# Reshaping an antibody Fv against a secretion sorting domain

## The starting design

The starting design was an antibody Fv, modelled against the strands and adjoining loops of a secretion system C-terminal sorting domain-containing protein from Ignavibacteriota.

Target sequence, possibly a single domain: MISVNSFALFQNYPNPFNPTTTIRFALPVESRVKINIYNSLGQLVETLADKDMKSGYHEISFNASRLASGVYFYKLNSGNFVETRKMLLMK

Starting Fv: VH: QVQLQQSGAELVKPGASVKLSCKASGYKFTNLMPQWVKQRPGQGLEWIGEIFYLFFLINYNQKFKGKATLTVDTSSSTAYMQLSSLTSEDSAVYYCANRLRFIHYWGQGTTLTVSS VL: DVVMTQTPLSLPVSLGDQASISCRSSQSHKRKKSYIYLHWYLQKPGQSPKLLIYKVRNRFSGVPDRFSGSGSGTDFTLKISRVEAEDLGVYFCSQLFGYKDTFGGGTKLEIK

Modelled complex:
Amino acid sequence: MISVNSFALFQNYPNPFNPTTTIRFALPVESRVKINIYNSLGQLVETLADKDMKSGYHEISFNASRLASGVYFYKLNSGNFVETRKMLLMK
Amino acid sequence: QVQLQQSGAELVKPGASVKLSCKASGYKFTNLMPQWVKQRPGQGLEWIGEIFYLFFLINYNQKFKGKATLTVDTSSSTAYMQLSSLTSEDSAVYYCANRLRFIHYWGQGTTLTVSS
Amino acid sequence: DVVMTQTPLSLPVSLGDQASISCRSSQSHKRKKSYIYLHWYLQKPGQSPKLLIYKVRNRFSGVPDRFSGSGSGTDFTLKISRVEAEDLGVYFCSQLFGYKDTFGGGTKLEIK
């Protein structure tokens, strides 16, 4: 049992990846979570989550098999917590 | 082709700060992804960090947190690295580079000498 | 942190010899989902590094076919089948893990 004291967005694993990676994050309280994926031009390519989630650690799988190799960004919005990280798809 | 032109050699005293620049050309787009790498004489390469303008995302090698500060000026297509509280250990050639899928386009390097 | 260990540190050769350079990654091999994104660079005297091989074995555009890469797990090799004068310099391996690039310490290819 692990206590979560703060919001966190973790680096995806594996990274680089082909074509599947796992995005992990932590919620200290029950929160509305939105996770969006953007390409290197800043265009939205997928929404992985847009829902209420319980406190704790979470994982979401991302499958990029239909996307071209390149740099992508995943952004977590939850209340005032906003964080973006880079991931590299290398097919 | 992307071309990276770095600022000239610097000779500075311990305790000072220096700001190195890296101007990109041949770039068609606004997504500048500069990388910085350190090479001390007779040693390998150390990745310092990267900056992504689109999301103002900056990643540092933990060893260089507090030593290096990365910025970018999109109007001039120029990336900057400020090195603070300089010591002799900071004497090195510093490269800027740009990543596509791997670090590929390298600048010519800037020699920094920190000397009393 | 990942450490990349290259051997040998110095490799003296005669022109026309075969050369072989090794790179070992400290990355844990217990993680089955990790891809090996290992690259090789050549830094000629007075120049910045240039990419030779990406993703273990793929030659970058314009790189002669006398250069080849191999390896798996934590152990990787760059081979030069017949060394030419233009091949002299320092060779570096590198890997990206997460967001951090790590480079090997280098192997100097030089004439006997």
């Amino acid at each position: 049992m692990i206590s979560v004291n703060s919001f966190a967005l973790f680096q995806n694993y594996p990274n680089p990846f082909n074509p599947t990676t796992t995005i992990r994050f932590a919620l200290p309280v029950e929160s509305r979570v939105k996770i969006n994926i953007y390409n290197s031009l800043g265009q939205l390519v997928e929404t992985l989550a847009d829902k209420d989630m319980k406190s704790g650690y979470h994982e979401i799988s991302f499958n990029a098999s239909r996307l071209a190799s390149g740099v992508y960004f995943y952004k977590l919005n939850s209340g005032n917590f906003v964080e973006t990280r880079k991931m590299l798809l290398m097919k | 082709q992307v071309q990276l032109q770095q600022s000239g050699a610097e000779l500075v005293k311990p305790g000072a700060s220096v700001k190195l620049s890296c101007k990109a050309s041949g770039y068609k787009f606004t997504n500048l992804m500069p990388q910085w790498v350190k090479q001390r004489p007779g040693q390998g390469l150390e990745w310092i960090g990267e900056i992504f303008y689109l999301f103002f995302l900056i990643n540092y090698n933990q060893k260089f947190k507090g030593k290096a500060t990365l910025t970018v000026d999109t109007s001039s297509s120029t990336a900057y690295m400020q090195l603070s509280s300089l010591t002799s250990e900071d004497s090195a050639v510093y490269y800027c580079a740009n990543r596509l899928r791997f670090i590929h386009y390298w600048g010519q390097g800037t020699t920094l000498t920190v000397s009393s | 942190d990942v450490v990349m260990t290259q051997t040998p540190l110095s490799l003296p050769v005669s022109l026309g010899d075969q050369a072989s350079i090794s790179c070992r990654s400290s990355q844990s091999h217990k993680r089955k989902k990790s891809y090996i994104y290992l690259h090789w660079y050549l830094q000629k005297p007075g120049q910045s590094p240039k990419l030779l091989i990406y993703k273990v074995r793929n030659r970058f555009s314009g790189v002669p076919d006398r250069f080849s890469g191999s390896g798996s797990g934590t152990d990787f090799t760059l081979k030069i089948s017949r060394v030419e004068a233009e091949d002299l310099g320092v060779y570096f391996c590198s890997q990206l893990f997460g967001y951090k690039d790590t480079f090997g310490g280098g192997t100097k290819l030089e004439i006997k």

HC and LC mark the binder's heavy and light chains, each numbered sequentially; residues without either label belong to the target. Structures and outcomes alike came from computation, with no experiment behind any verdict.

In CDR-H2, HC Phe52, HC Phe55 and HC Leu57 gathered around target Phe73, while HC Glu50 formed a salt bridge with target Lys86. LC Tyr37 lay against target Pro16 and Met90, and the backbone of LC Gly98 hydrogen-bonded to target Asn15. Each candidate was made from the best design so far, the incumbent, and compared with it.

## Candidate 1: HC Phe56Glu/HC Arg99Glu

HC Phe56 had no steady target contact, and HC Arg99, in CDR-H3, sat near the like-charged target Lys86. The replacements were predicted to improve binding and were carried forward. HC Glu99 only grazed Lys86, HC Glu56 found no partner, and LC Leu96 gained packing against target Leu88. Relief of charge repulsion was a plausible cause, although neither replacement was tested alone.

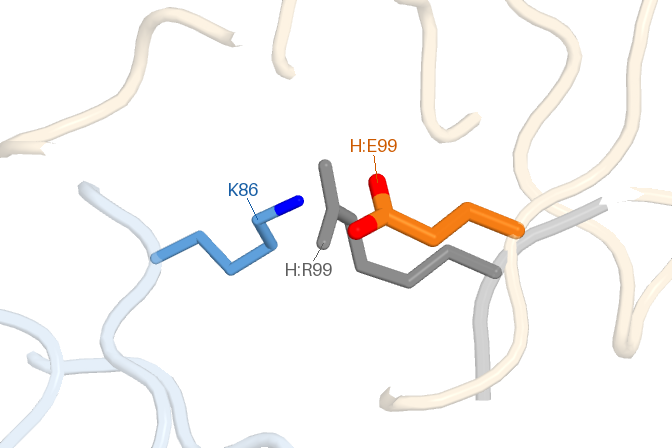
HC Arg99Glu beside target Lys86, with the old side chain gray, the new one orange and the target blue. Dashes in these pictures mark polar contacts in a single prediction; only those that persist from model to model count as bonds in the text.

## Candidate 2: HC Met33Gln/LC Lys55Val

In the incumbent, HC Met33 rested on target Lys86, and LC Lys55, in CDR-L2, on target Met90. This candidate was a far poorer predicted binder. It could not be placed on the target with confidence, so any cost of the more polar glutamine or shorter valine remained conjecture.

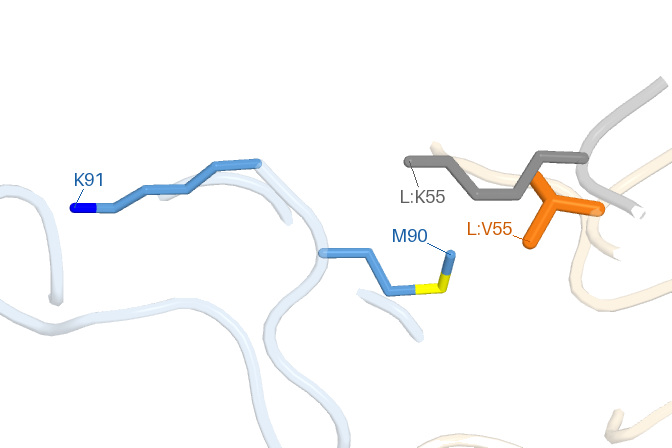
LC Lys55Val with target Met90 and Lys91.

## Candidate 3: HC Phe55Ser/LC Tyr37Trp

HC Phe55 contacted target Tyr38, Phe73 and Thr84. LC Tyr37, in CDR-L1, touched Pro16 and Met90 and hydrogen-bonded to the latter's backbone. The predicted effect was strongly negative, and no reliable binding geometry emerged. Serine may have been too small and polar for the aromatic patch, or tryptophan too bulky for its site.

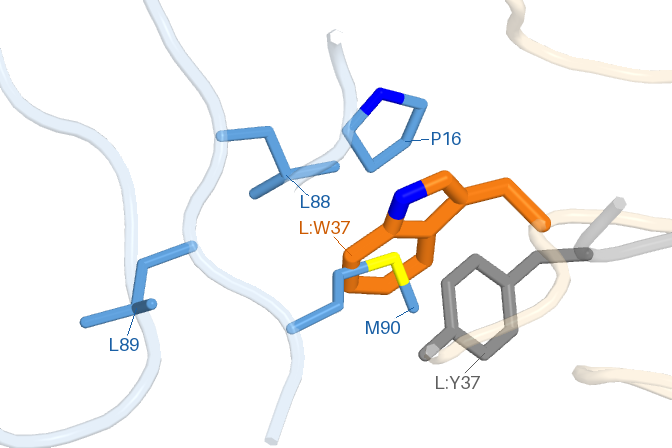
LC Tyr37Trp laid onto the earlier design's pose, with target Pro16, Leu88, Leu89 and Met90.

## Candidate 4: HC Arg101Gln/LC Tyr37Leu

HC Arg101, in CDR-H3, lacked a steady partner, whereas LC Tyr37 supplied both packing and a hydrogen bond at target Met90. The pair was predicted to impair binding. Leucine preserved the packing against Pro16 and Met90 but, having no hydroxyl, lost the bond. That loss may have mattered, and a new salt bridge between HC Glu99 and target Lys86 did not rescue the candidate.

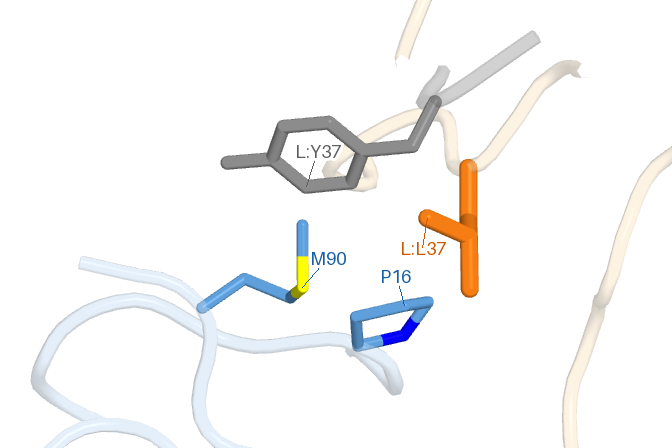
LC Tyr37Leu with target Pro16 and Met90.

## Candidate 5: LC Tyr35Leu/LC Phe97Leu

LC Tyr35 brushed target Asn18, and LC Phe97, in CDR-L3, lay against target Tyr13. Turning both into leucine was predicted to be highly deleterious. The complex was too uncertain to reveal new contacts, though flat rings may have fitted these surfaces better than branched side chains.

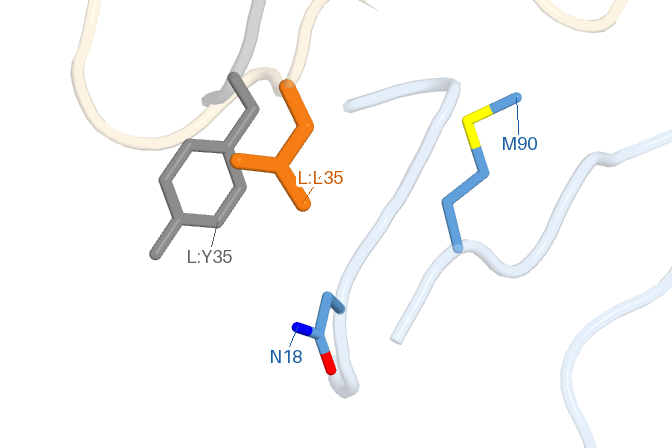
LC Tyr35Leu with target Asn18 and Met90.

## Candidate 6: LC Leu96Met/LC Gly98Ser

Within CDR-L3, LC Leu96 packed against target Leu88, and LC Gly98 hydrogen-bonded through its backbone to Asn15. These replacements were predicted to impair binding severely, leaving no dependable pose. A more flexible methionine or an added side chain at the glycine might have disturbed the loop's fit.

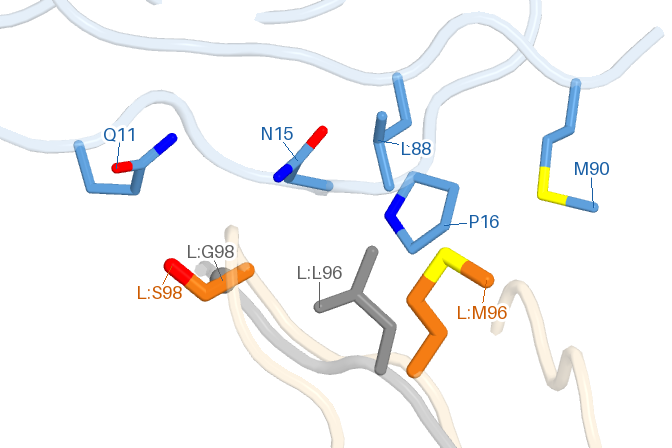
LC Leu96Met/LC Gly98Ser with target Gln11, Asn15, Pro16, Leu88 and Met90.

## Candidate 7: HC Met33Ser/HC Leu54Val

HC Met33, in CDR-H1, contacted target Lys86, while HC Leu54 skimmed the target loop of Ser40, Leu41 and Gly42. Shortening both gave a poorer predicted binder. Serine made no lasting contact and valine just reached Gly42, suggesting that the smaller side chains left useful surface uncovered.

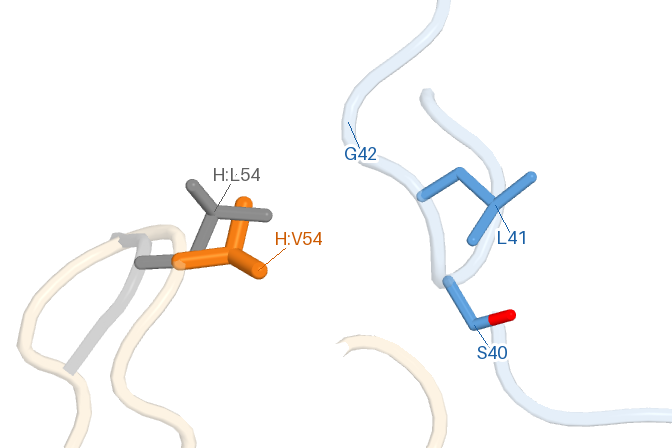
HC Leu54Val with target Ser40, Leu41 and Gly42.

## Candidate 8: HC Asn59Asp/LC Leu96Asn

HC Asn59, in CDR-H2, lightly touched target Arg85, and LC Leu96 met Leu88. The predicted effect was large and negative, and the binder's placement became uncertain. Polar asparagine would be expected to suit a leucine neighbour poorly, but its effect could not be separated from the aspartate's.

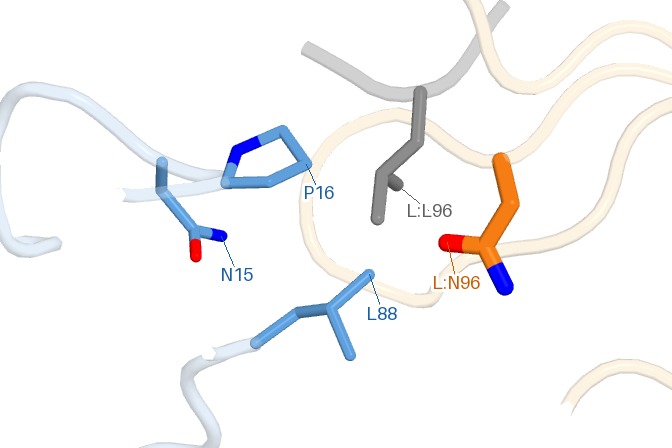
LC Leu96Asn with target Asn15, Pro16 and Leu88.

## Candidate 9: HC Arg101Asn/LC Gly98Arg

HC Arg101 had no consistent contact, while LC Gly98 held target Asn15 through backbone hydrogen bonds. The result was a much poorer predicted binder. Yet LC Arg98 kept those bonds, HC Asn101 remained unengaged, and LC Tyr35 gained packing against target Asn18. The contacts did not explain the decline.

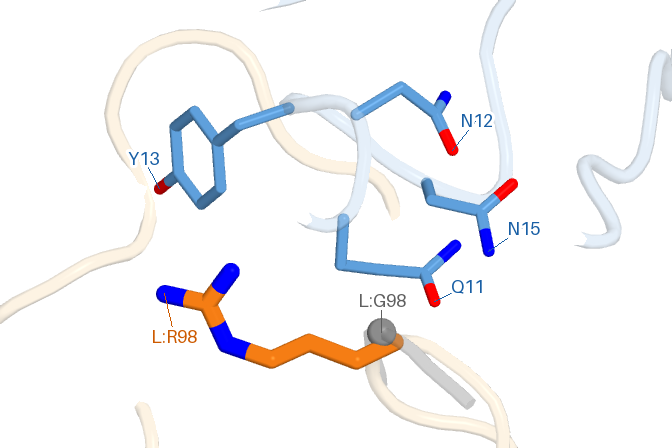
LC Gly98Arg with target Gln11, Asn12, Tyr13 and Asn15.

## Candidate 10: HC Leu57Tyr

HC Leu57 lay across target Phe73, Arg85 and Lys86. Tyrosine here was predicted to be beneficial, and the candidate became the incumbent. The ring kept the same partners, and HC Met33 gained contact with Phe73. As the only replacement, tyrosine earned the credit, probably because its broad face better covered the target's ring and the long aliphatic stems of the basic residues.

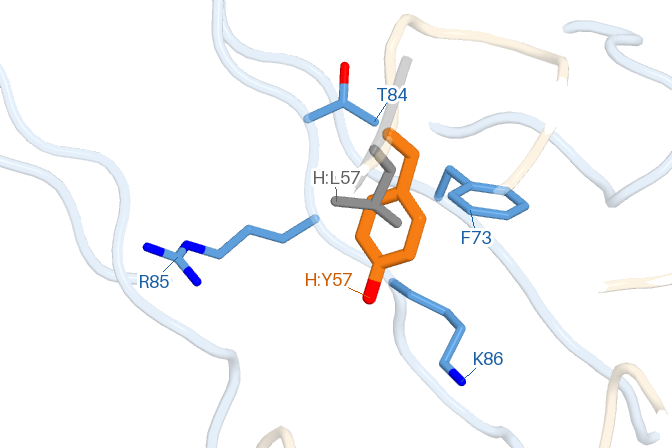
HC Leu57Tyr with target Phe73, Thr84, Arg85 and Lys86.

## Candidate 11: HC Tyr57Ile/HC Arg101Tyr

HC Tyr57 covered target Phe73, Arg85 and Lys86, and HC Arg101 now grazed Ser69. The combination was predicted to be strongly deleterious. Isoleucine touched Phe73, Thr84 and Arg85 but not Lys86, HC Tyr101 settled on Gly70, and HC Met33 lost Phe73. This fitted a preference for a ring at HC position 57, although the other replacement may have contributed.

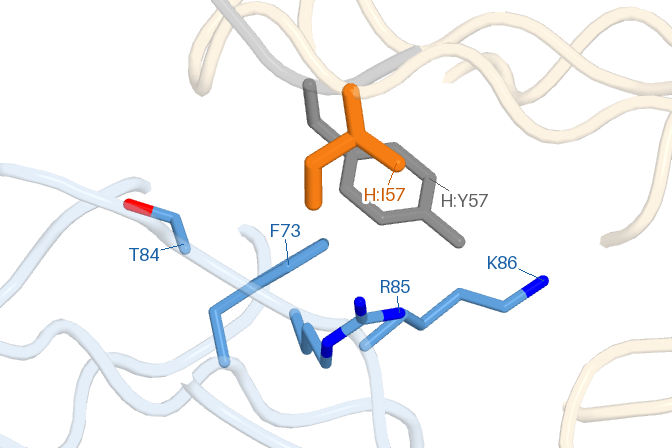
HC Tyr57Ile with target Phe73, Thr84, Arg85 and Lys86.

## Candidate 12: HC Phe55Leu/HC Arg101Asp

HC Phe55 sat against target Tyr38, Phe73 and Thr84, while HC Arg101 made only glancing contact with Ser69. This candidate was a better predicted binder and took over as incumbent.

The pose shifted. HC Leu55 packed against target Tyr38, Gly42 and Phe73, and its backbone hydrogen-bonded to Thr84; HC Asp101 had no steady contact. HC Phe52 and HC Leu54 closed on Gly42, and the previously introduced HC Glu56 formed a salt bridge with Lys75. In exchange, HC Met33 left Lys86, and LC Tyr37 and LC Lys55 lost their packing against Met90. A smaller but still hydrophobic residue may have let CDR-H2 settle differently, though the aspartate's share was unknown.

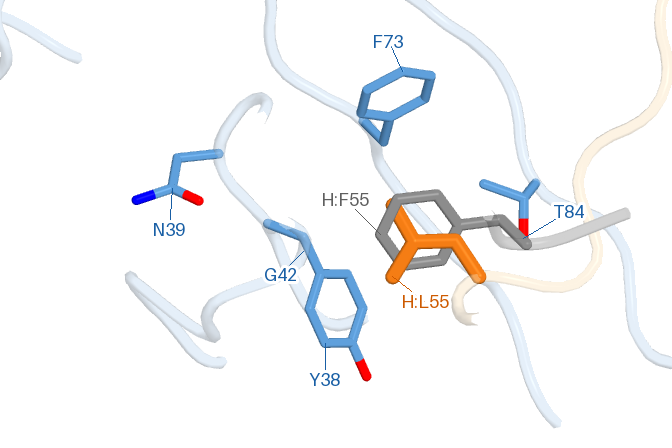
HC Phe55Leu with target Tyr38, Asn39, Gly42, Phe73 and Thr84.

## Candidate 13: HC Phe102Leu/LC Tyr99Gln

HC Phe102, in CDR-H3, had no regular target partner, and LC Tyr99, in CDR-L3, touched target Gln11 and Lys86. The predicted effect was positive, so both replacements were kept. Glutamine retained that packing and added a hydrogen bond to Asn15, while HC Leu102 stayed unengaged. LC Tyr37 lost a hydrogen bond it had been making to the backbone of target Gly70. The flexible amide plausibly suited its polar surroundings, but it was not tested alone.

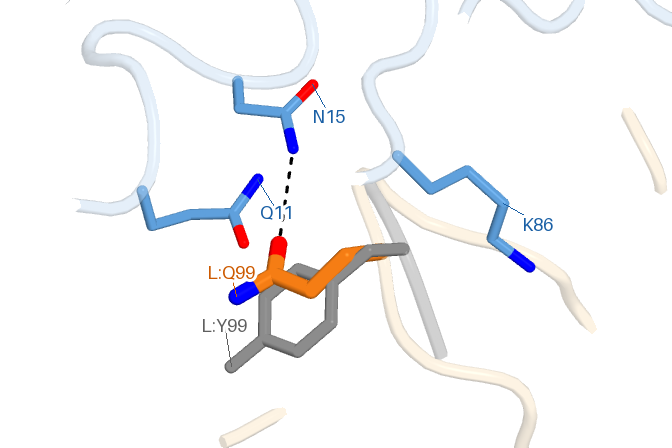
LC Tyr99Gln with target Gln11, Asn15 and Lys86.

## Candidate 14: HC Asn31Ser

HC Asn31, in CDR-H1, made no persistent contact with the target. Its replacement was predicted to be neutral, and the incumbent stood. Serine found no partner either, which probably explained why exchanging these small polar residues mattered so little.

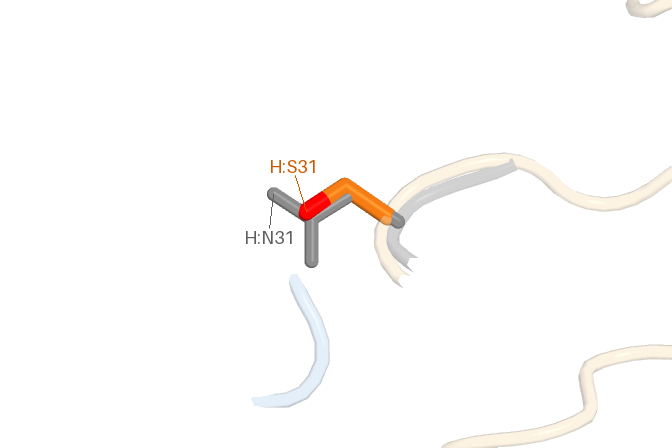
HC Asn31Ser, with no target residue near enough to draw.

## Candidate 15: HC Glu50Gly/HC Phe52His

HC Glu50 formed a salt bridge with target Lys86, and HC Phe52 pressed against Phe73. Replacing both was predicted to impair binding greatly. Glycine lost the bridge, while histidine kept Phe73 and hydrogen-bonded to the Ser40 backbone. HC Glu56 lost its packing against Val82, and LC Gln99 its bond to Asn15. New contacts from HC Met33 to Lys86, HC Leu102 to Val71 and LC Tyr37 to Met90 did not compensate. The missing charge pair was a likely, though unisolated, cause.

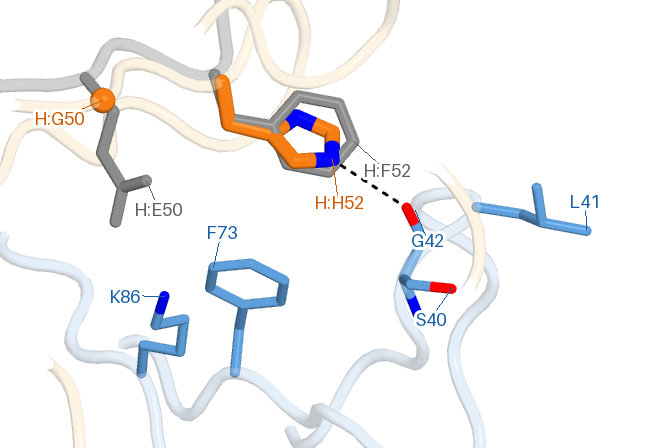
HC Glu50Gly/HC Phe52His with target Ser40, Leu41, Gly42, Phe73 and Lys86.

## The resulting design

Candidate 13 was the best overall, a far better predicted binder than the start, with a confidently modelled interface. It carried HC Phe55Leu/Phe56Glu/Leu57Tyr/Arg99Glu/Arg101Asp/Phe102Leu and LC Tyr99Gln.

Final Fv: VH: QVQLQQSGAELVKPGASVKLSCKASGYKFTNLMPQWVKQRPGQGLEWIGEIFYLLEYINYNQKFKGKATLTVDTSSSTAYMQLSSLTSEDSAVYYCANELDLIHYWGQGTTLTVSS VL: DVVMTQTPLSLPVSLGDQASISCRSSQSHKRKKSYIYLHWYLQKPGQSPKLLIYKVRNRFSGVPDRFSGSGSGTDFTLKISRVEAEDLGVYFCSQLFGQKDTFGGGTKLEIK

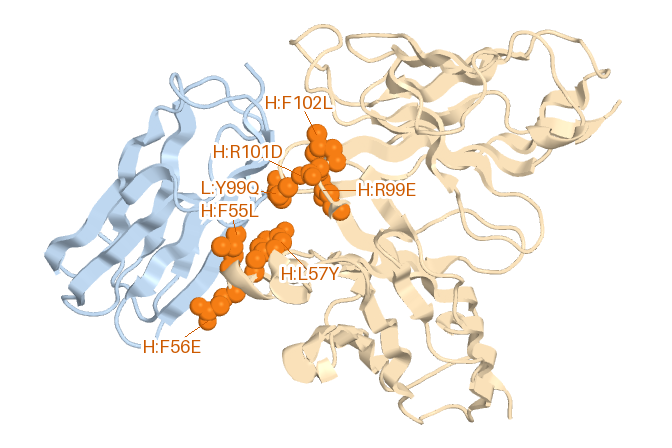
The whole final complex, with the target pale blue, the binder pale orange and side chains that differ from the start as orange spheres.

## What this target wanted from a binder

The predictions favored a hydrophobic cluster around target Phe73, built from HC Met33, HC Phe52, HC Leu55 and an aromatic ring at HC position 57, the only gain traced to a single replacement. They also favored acidic partners for the nearby lysines: HC Glu50 and the original LC Asp101 for target Lys86, and HC Glu56 for Lys75.

On the light chain, the favored arrangement set hydrophobic LC Leu96 against target Leu88 and the amide of LC Gln99 against Asn15. Rings covered the neighbouring surface, with LC Tyr37 on Val71 and Leu88, LC Phe97 on Pro16 and LC Tyr35 on Ser69.

The predictions argued against positive charge beside target Lys86, removal of HC Glu50, small or polar residues at HC positions 33 and 55, and the replacements tried at LC positions 35, 37 and 96 to 98. Because these warnings all came from paired replacements, each remained tentative for any single position.